# An antibody Fv against a GIY-YIG domain-containing protein

A helical phenylalanine was the landmark of the site on this target, a GIY-YIG domain-containing protein. In the starting model, its ring lay against the first two heavy-chain loops of an antibody Fv. The structures and binding outcomes described here are all computational estimates, and none was measured.

Target sequence: MVKRYFPYKSDKAGKKFYIINNEDKKIYFGATGYEHFTEGHLDERRKLAYFSRHRNDKINDPNSSGFWSFRYLWLYPSYDQAYKKIIPILKLYHLV

Starting Fv: VH: QVQLQQSDAELVKPGASVKISCKASGYDFTDFFMHWVKQKPEQGLEWIGYIFPGVDEIKYNEKFKGKATLTADKSSSTAYMQLNSLTSEDSAVYFCKMHPPEYWGQGTTLTVSS VL: DIVMTQSQKFMSTSLGNRVSVTCKASQNVSTRVAWFQQKPGQSPKTLIYSASNRFSGVPDRFTGSGSGTDFTLTINNVQSEDLAEYFCQQTATQLQTFGGGTKLEIK

Residues are numbered sequentially along each chain, without an antibody numbering scheme. Binder residues are marked heavy or light, and all others belong to the target.

That phenylalanine, target F51, was met by heavy F33, F52, V55 and E57. Heavy CDR-H3 lay against target N60, L92 and Y93, while heavy D28 and D31 formed salt bridges with target K85. The light chain reached target Y93, H94 and the polar loop that begins at R55. Each mutant was made from the reference, meaning the best design up to that point, and was compared with it.

## The polar loop and the helical surfaces

The first mutant, light R32Q in CDR-L1, was computed to be neutral. The arginine had packed on target K58, putting like charges close together, whereas the glutamine packed on target D61. Relief of that repulsion brought no evident gain, and the starting design remained the reference.

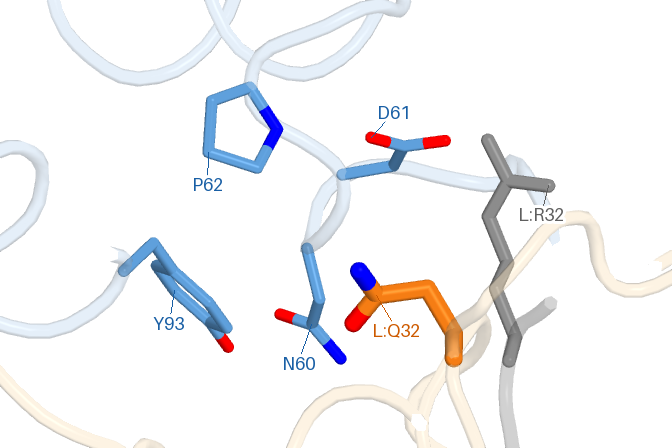
Light R32Q near target N60, D61, P62 and Y93, with the old binder laid onto the new pose, the old side chain gray, the new one orange and target residues blue. The close-ups each come from a single predicted structure, whose polar contacts are dashed; some don't hold up in repeat predictions, and the text doesn't count them.

Heavy F32W, in CDR-H1, was computed to be unfavorable. The phenylalanine had rested on target I89, a natural hydrophobic partner. The mutant could not be placed reliably on the target, so the tryptophan's contacts are unknown. Its larger ring may have been hard to accommodate, and the replacement was dropped.

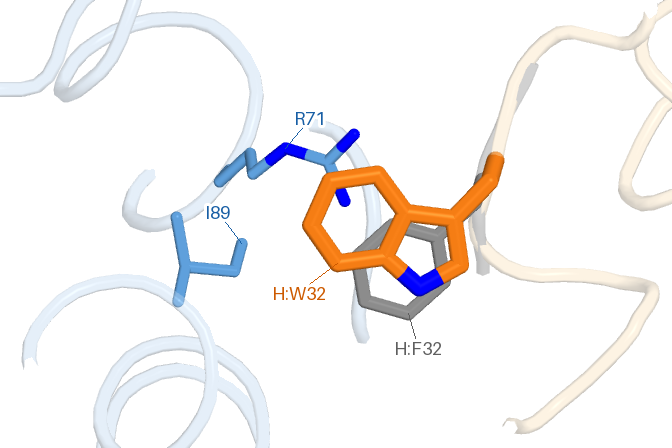
Heavy F32W, shown with target R71 and I89.

Together, heavy V55T and heavy P101S also gave an unfavorable prediction and were dropped. The CDR-H2 valine had packed on target K47, L48 and F51, and the CDR-H3 proline on target L92 and Y93. Both replacements put hydroxyl groups against largely nonpolar surfaces, a plausible cost. However, the mutant's pose was uncertain, and neither replacement could be blamed individually.

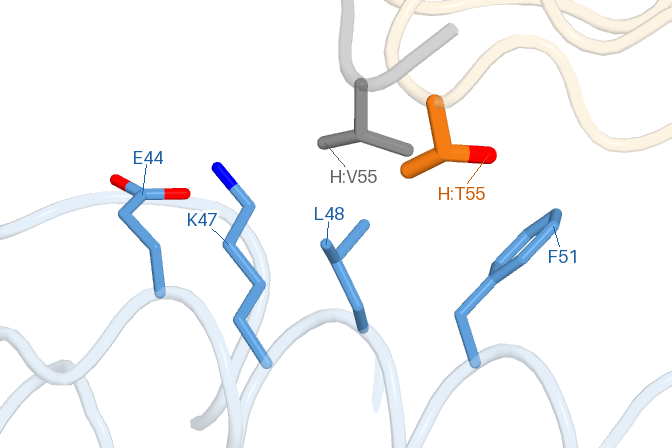
Heavy V55T, shown with target E44, K47, L48 and F51.

## CDR-L3 and CDR-H2

Light Q96Y was computed to be favorable and became the reference. The CDR-L3 glutamine had made no consistent contact, but the tyrosine packed on target D57. Light T91 also gained packing and a hydrogen bond with that aspartate. The broader side chain may have filled space beside the polar loop and helped its neighbor engage.

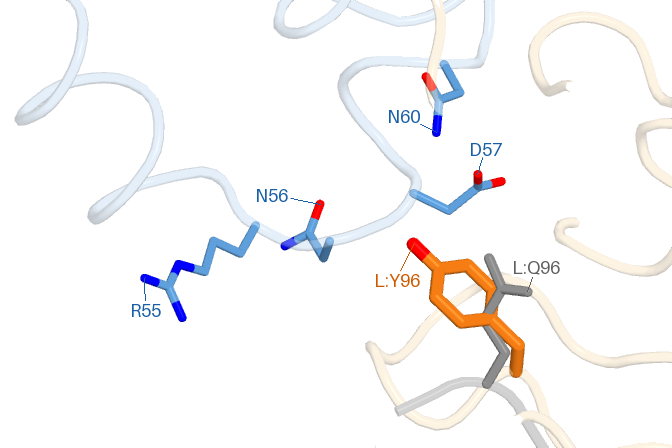
Light Q96Y, shown with target R55, N56, D57 and N60.

For heavy V55L the computed outcome was favorable, and the leucine was carried forward. In the reference, the valine touched target L48 and F51; the leucine kept these and reached K47 and L75 as well. Elsewhere, heavy V2 met target L92, and heavy E57 gained packing on target L48 while losing a salt bridge to R55. A longer nonpolar side chain probably fitted this hydrophobic patch more fully.

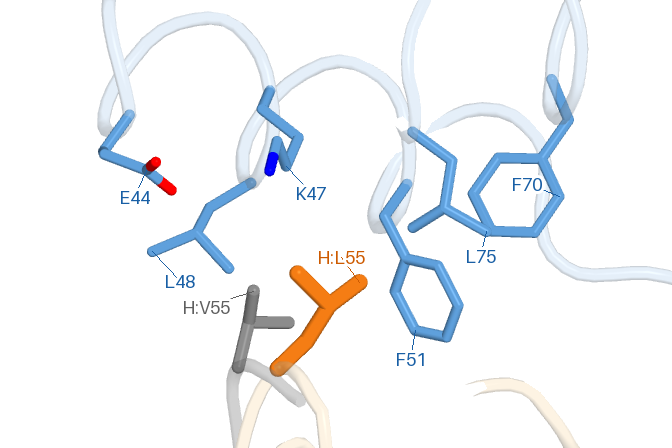
Heavy V55L, shown with target E44, K47, L48, F51, F70 and L75.

## The light-chain rim

The mutant combining light T31N and light N53R was predicted to be favorable, and both replacements entered the reference. Light position 31 made no persistent contact before or after. In CDR-L2, light N53 had likewise lacked a partner, but the arginine formed a salt bridge with target E23 and packed on N63.

Other charges found partners too. Light R32 lost its close approach to target K58 and paired with D57 and D61, and heavy E57 regained its bridge to target R55. Better charge matching was a reasonable explanation, although the separate contributions of the replacements were not established.

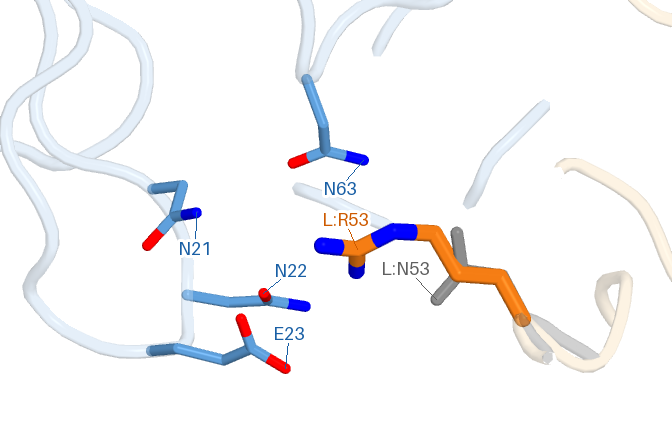
Light N53R, shown with target N21, N22, E23 and N63.

## Around target N60 and Y93

Heavy P100G, in CDR-H3, was computed to be unfavorable and was not kept. The proline ring had packed on target N60 and Y93, which the glycine only grazed. Heavy L55 lost target L75, and heavy Y103 lost target L92. New hydrogen bonds, from heavy H99 to target D57 and from light Q94 to the backbone of target R55, did not compensate. Proline probably supplied both a packing surface and a restraint on the loop.

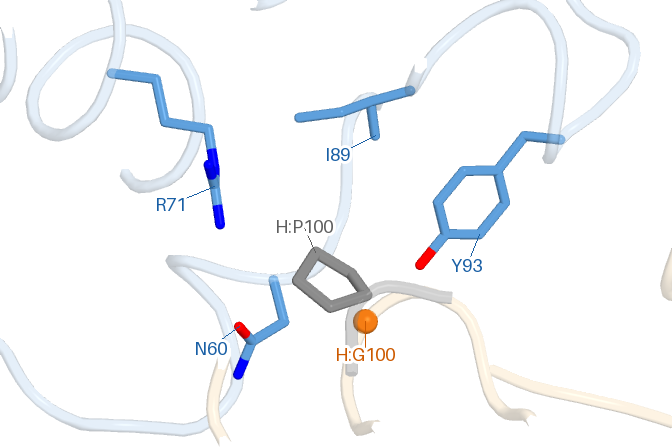
Heavy P100G, shown with target N60, R71, I89 and Y93.

Heavy F33L came out strongly unfavorable in the calculations and was discarded. The CDR-H1 phenylalanine had spanned target F51, I59 and N60, linking the helix to the polar loop, while the leucine touched only F51. Heavy Y50 gained contact with target F51, but heavy L55 lost target L75 and light F55 lost target Y93. Hydrophobicity alone seemed insufficient where a flat ring had reached across the site.

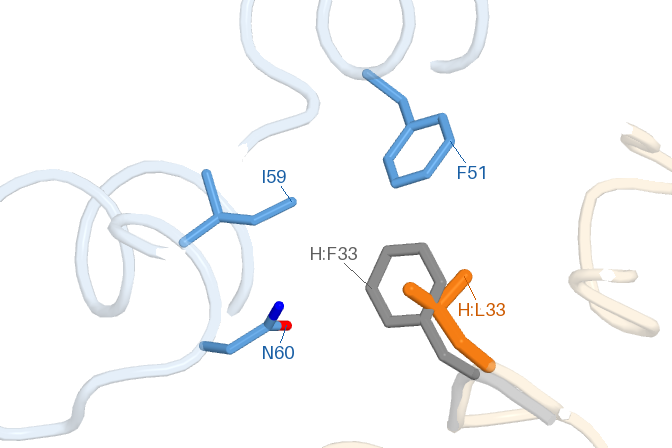
Heavy F33L, shown with target F51, I59 and N60.

Light Y49N with light S56Q was likewise computed to be strongly unfavorable, leaving the reference unchanged. At framework position 49, the asparagine still touched target Y93 but offered no aromatic ring. In CDR-L2, the glutamine kept the serine's packing on target H94 without its hydrogen bond.

Light R53 gained packing on target L95, but its salt bridge to target E23 disappeared, as did those from light R32 to target D57 and heavy E57 to target R55. The disturbance thus spread beyond the replaced residues, and either could have caused it.

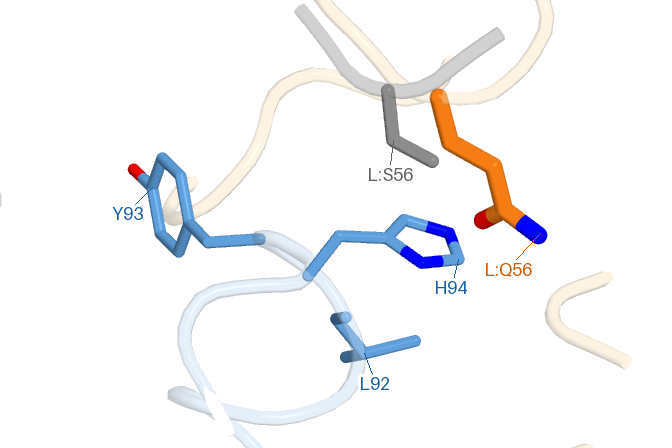
Light S56Q, shown with target L92, Y93 and H94.

## CDR-H1 and CDR-L1

Heavy D31A with light R32Y was computed to be favorable, and this mutant became the reference. The alanine retained the backbone hydrogen bond to target R71 but gave up the aspartate's salt bridge to target K85 and its hydrogen bond and packing with Y76. The light-chain tyrosine packed on target K58 in place of the arginine's bridges to D57 and D61.

Packing grew elsewhere: heavy F32 reached target L92, heavy Y50 reached target F51, and heavy L55 reached target F70. Meanwhile, heavy F52 lost target F51, and light Q94 lost a hydrogen bond to target R55. Salt bridges carry a cost in displaced water, so trading them for nonpolar contact may have paid off. Neither replacement was tested alone.

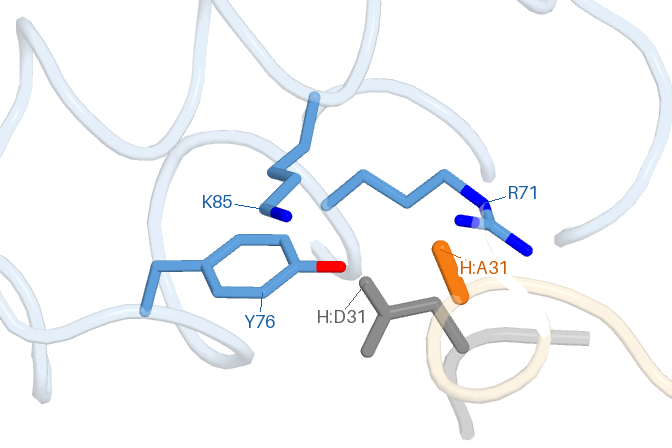
Heavy D31A, shown with target R71, Y76 and K85.

Light N31H made essentially no computed difference, and the asparagine stayed. Neither side chain held a steady contact with the target, consistent with a position outside the working interface.

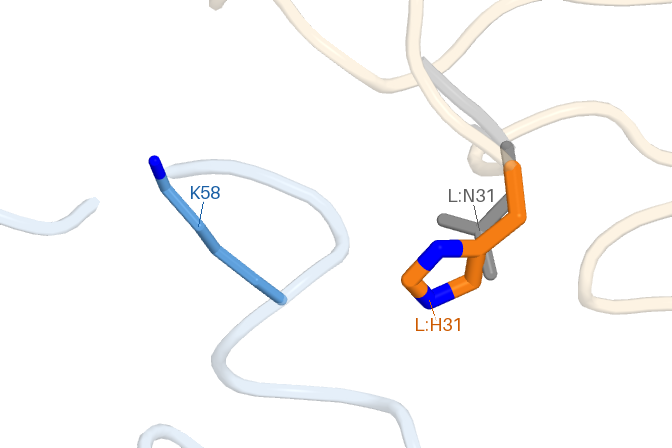
Light N31H, shown with target K58.

The prediction for heavy F33Y was unfavorable, so the phenylalanine was retained. The tyrosine packed on target N60 but no longer on F51 or I59. Heavy Y50, F52 and L55 also lost their respective contacts with target F51, F70 and K47. The added hydroxyl may have displaced the ring from a snug, nonpolar position. Taken with the leucine result, this suggested a need for phenylalanine's particular shape.

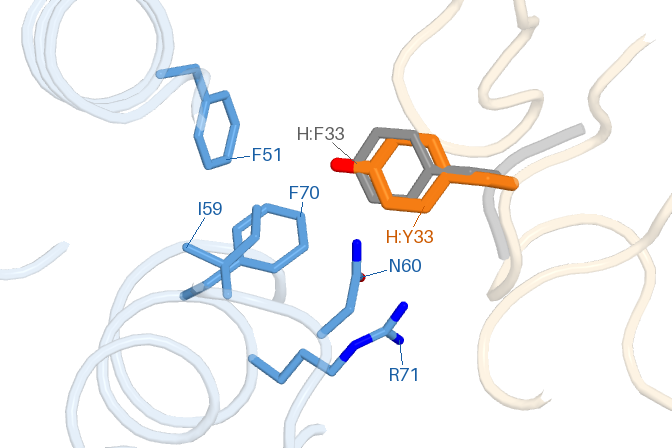
Heavy F33Y, shown with target F51, I59, N60, F70 and R71.

Heavy D28Y, also in CDR-H1, was computed to be unfavorable and was set aside. The aspartate's salt bridge to target K85 gave way to tyrosine packing on K85 and P88. With heavy D31 already gone, this removed the lysine's remaining acidic partner on the binder, which may explain why the new packing was a poor exchange.

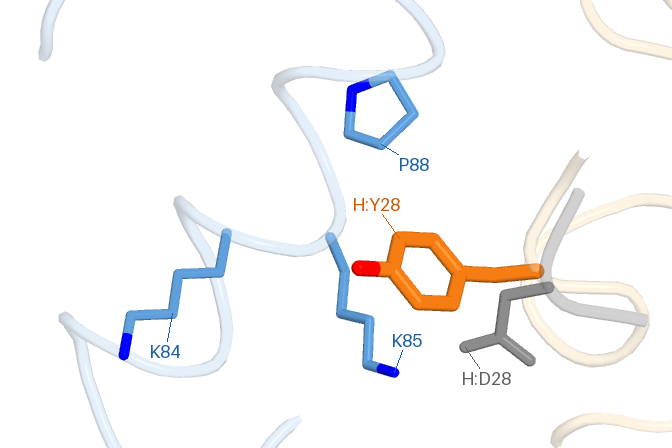
Heavy D28Y, shown with target K84, K85 and P88.

## Light-chain contacts from target K58 to Y93

Light Y32Q combined with light R53N was computed to be about neutral and was not adopted. The glutamine packed on target K58 as the tyrosine had. The asparagine lost the arginine's bridge to target E23 and only brushed N63. Unless the replacements offset each other, that bridge mattered less than the earlier gain with light R53 had suggested.

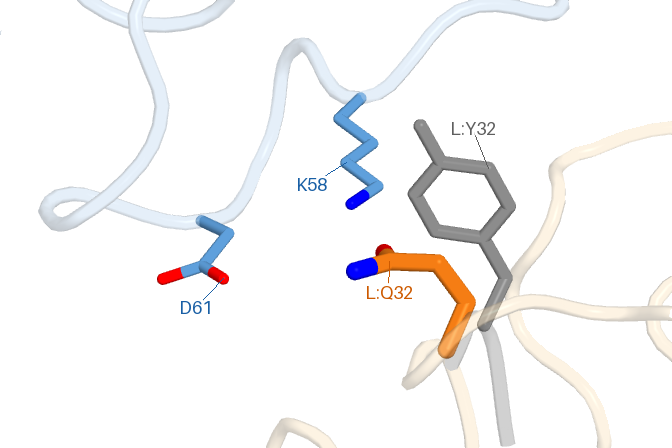
Light Y32Q, shown with target K58 and D61.

Light S50A, in CDR-L2, left the computed outcome much the same, and the serine stayed. Its hydrogen bond to target D61 was lost, and the alanine made only marginal contact. Water may have been an equally good partner for the aspartate.

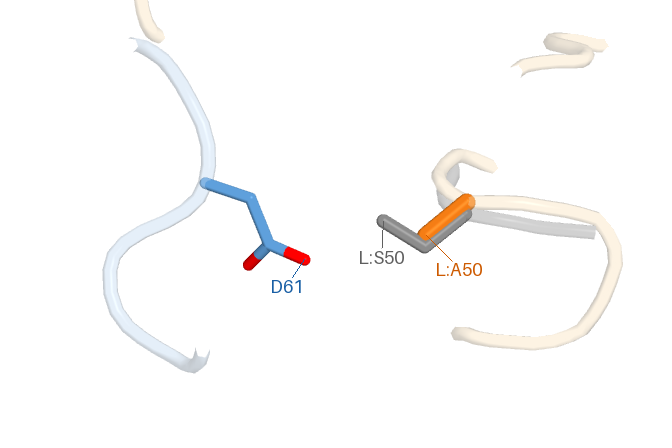
Light S50A, shown with target D61.

Light Y32L was also neutral by computation, so the reference stood. Like the tyrosine, the leucine packed on target K58, whose long aliphatic stem can accept varied neighbors. An aromatic ring did not appear necessary here.

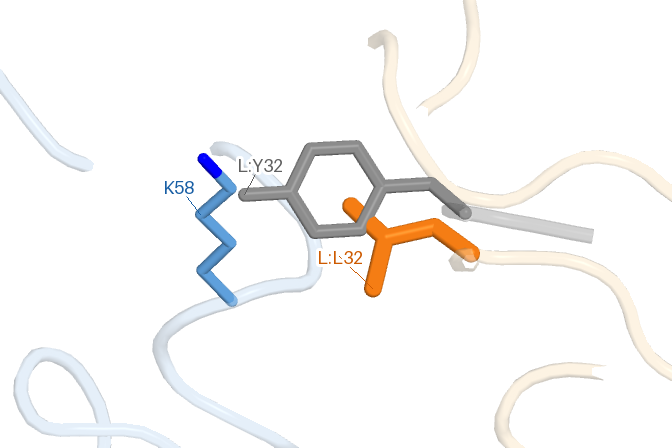
Light Y32L, shown with target K58.

Light Y49M together with light Y96R was computed to be unfavorable, and neither was kept. The methionine preserved packing on target Y93. Light Y96 by then only skimmed target R55, and the arginine replacing it formed a salt bridge with target D57. Against that gain, heavy L55 lost target F70, light S50 lost its hydrogen bond to target D61, and light R53 lost its bridge to target E23. Both mutants lacking light Y49 fared poorly, hinting that its ring mattered, but each carried a second replacement.

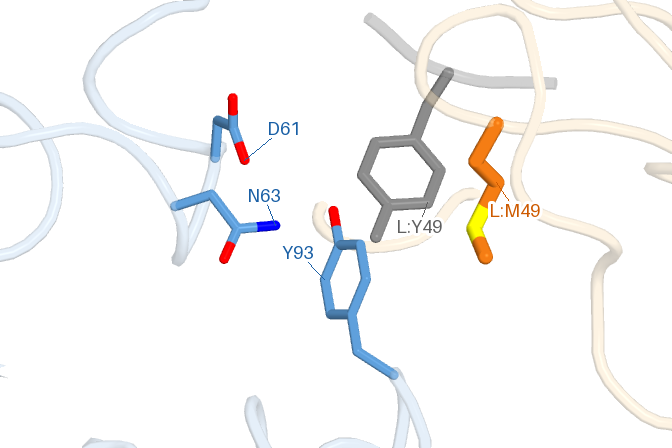
Light Y49M, shown with target D61, N63 and Y93.

## What the target wants

The best design carried heavy D31A and V55L with light T31N, R32Y, N53R and Q96Y. It was computed to be far more favorable than the start, and its interface was modelled with confidence.

Final Fv: VH: QVQLQQSDAELVKPGASVKISCKASGYDFTAFFMHWVKQKPEQGLEWIGYIFPGLDEIKYNEKFKGKATLTADKSSSTAYMQLNSLTSEDSAVYFCKMHPPEYWGQGTTLTVSS VL: DIVMTQSQKFMSTSLGNRVSVTCKASQNVSNYVAWFQQKPGQSPKTLIYSASRRFSGVPDRFTGSGSGTDFTLTINNVQSEDLAEYFCQQTATQLYTFGGGTKLEIK

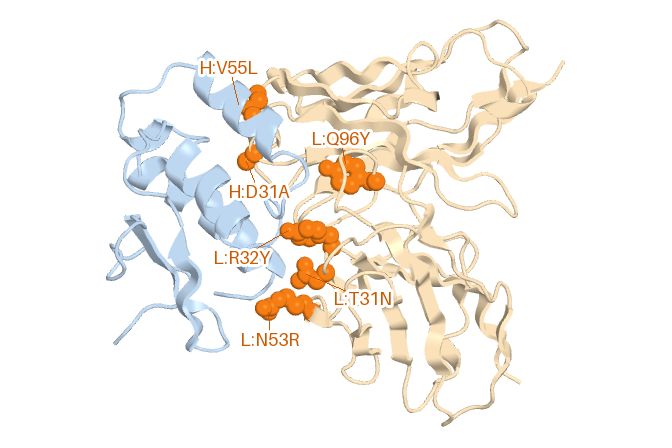
The whole final complex, with the target pale blue, the binder pale orange and side chains that differ from the start as orange spheres.

The predictions favored close nonpolar packing around target F51, with phenylalanine at heavy 33 reaching across to target I59 and N60, and leucine at heavy 55 covering target K47, L48, F70 and L75. Against target I89, L92 and Y93, they favored phenylalanine at heavy 32 and proline at heavy 100. Evidence for keeping heavy P101, light Y49 and light S56 came only from paired replacements.

Among polar contacts, the clearest predicted preference was for an acidic residue at heavy 28, opposite target K85. Tyrosine at light 96 was favored over glutamine, although its contact with target D57 did not persist. Heavy 31 accepted alanine while keeping its backbone hydrogen bond, and light 31, 32, 50 and probably 53 appeared tolerant.

The predictions argued against changing the ring at heavy 33, enlarging the one at heavy 32, or opening up CDR-H3 with glycine at heavy 100. An added salt bridge or hydrogen bond was no assurance of better predicted binding when packing on the target's hydrophobic surfaces was lost.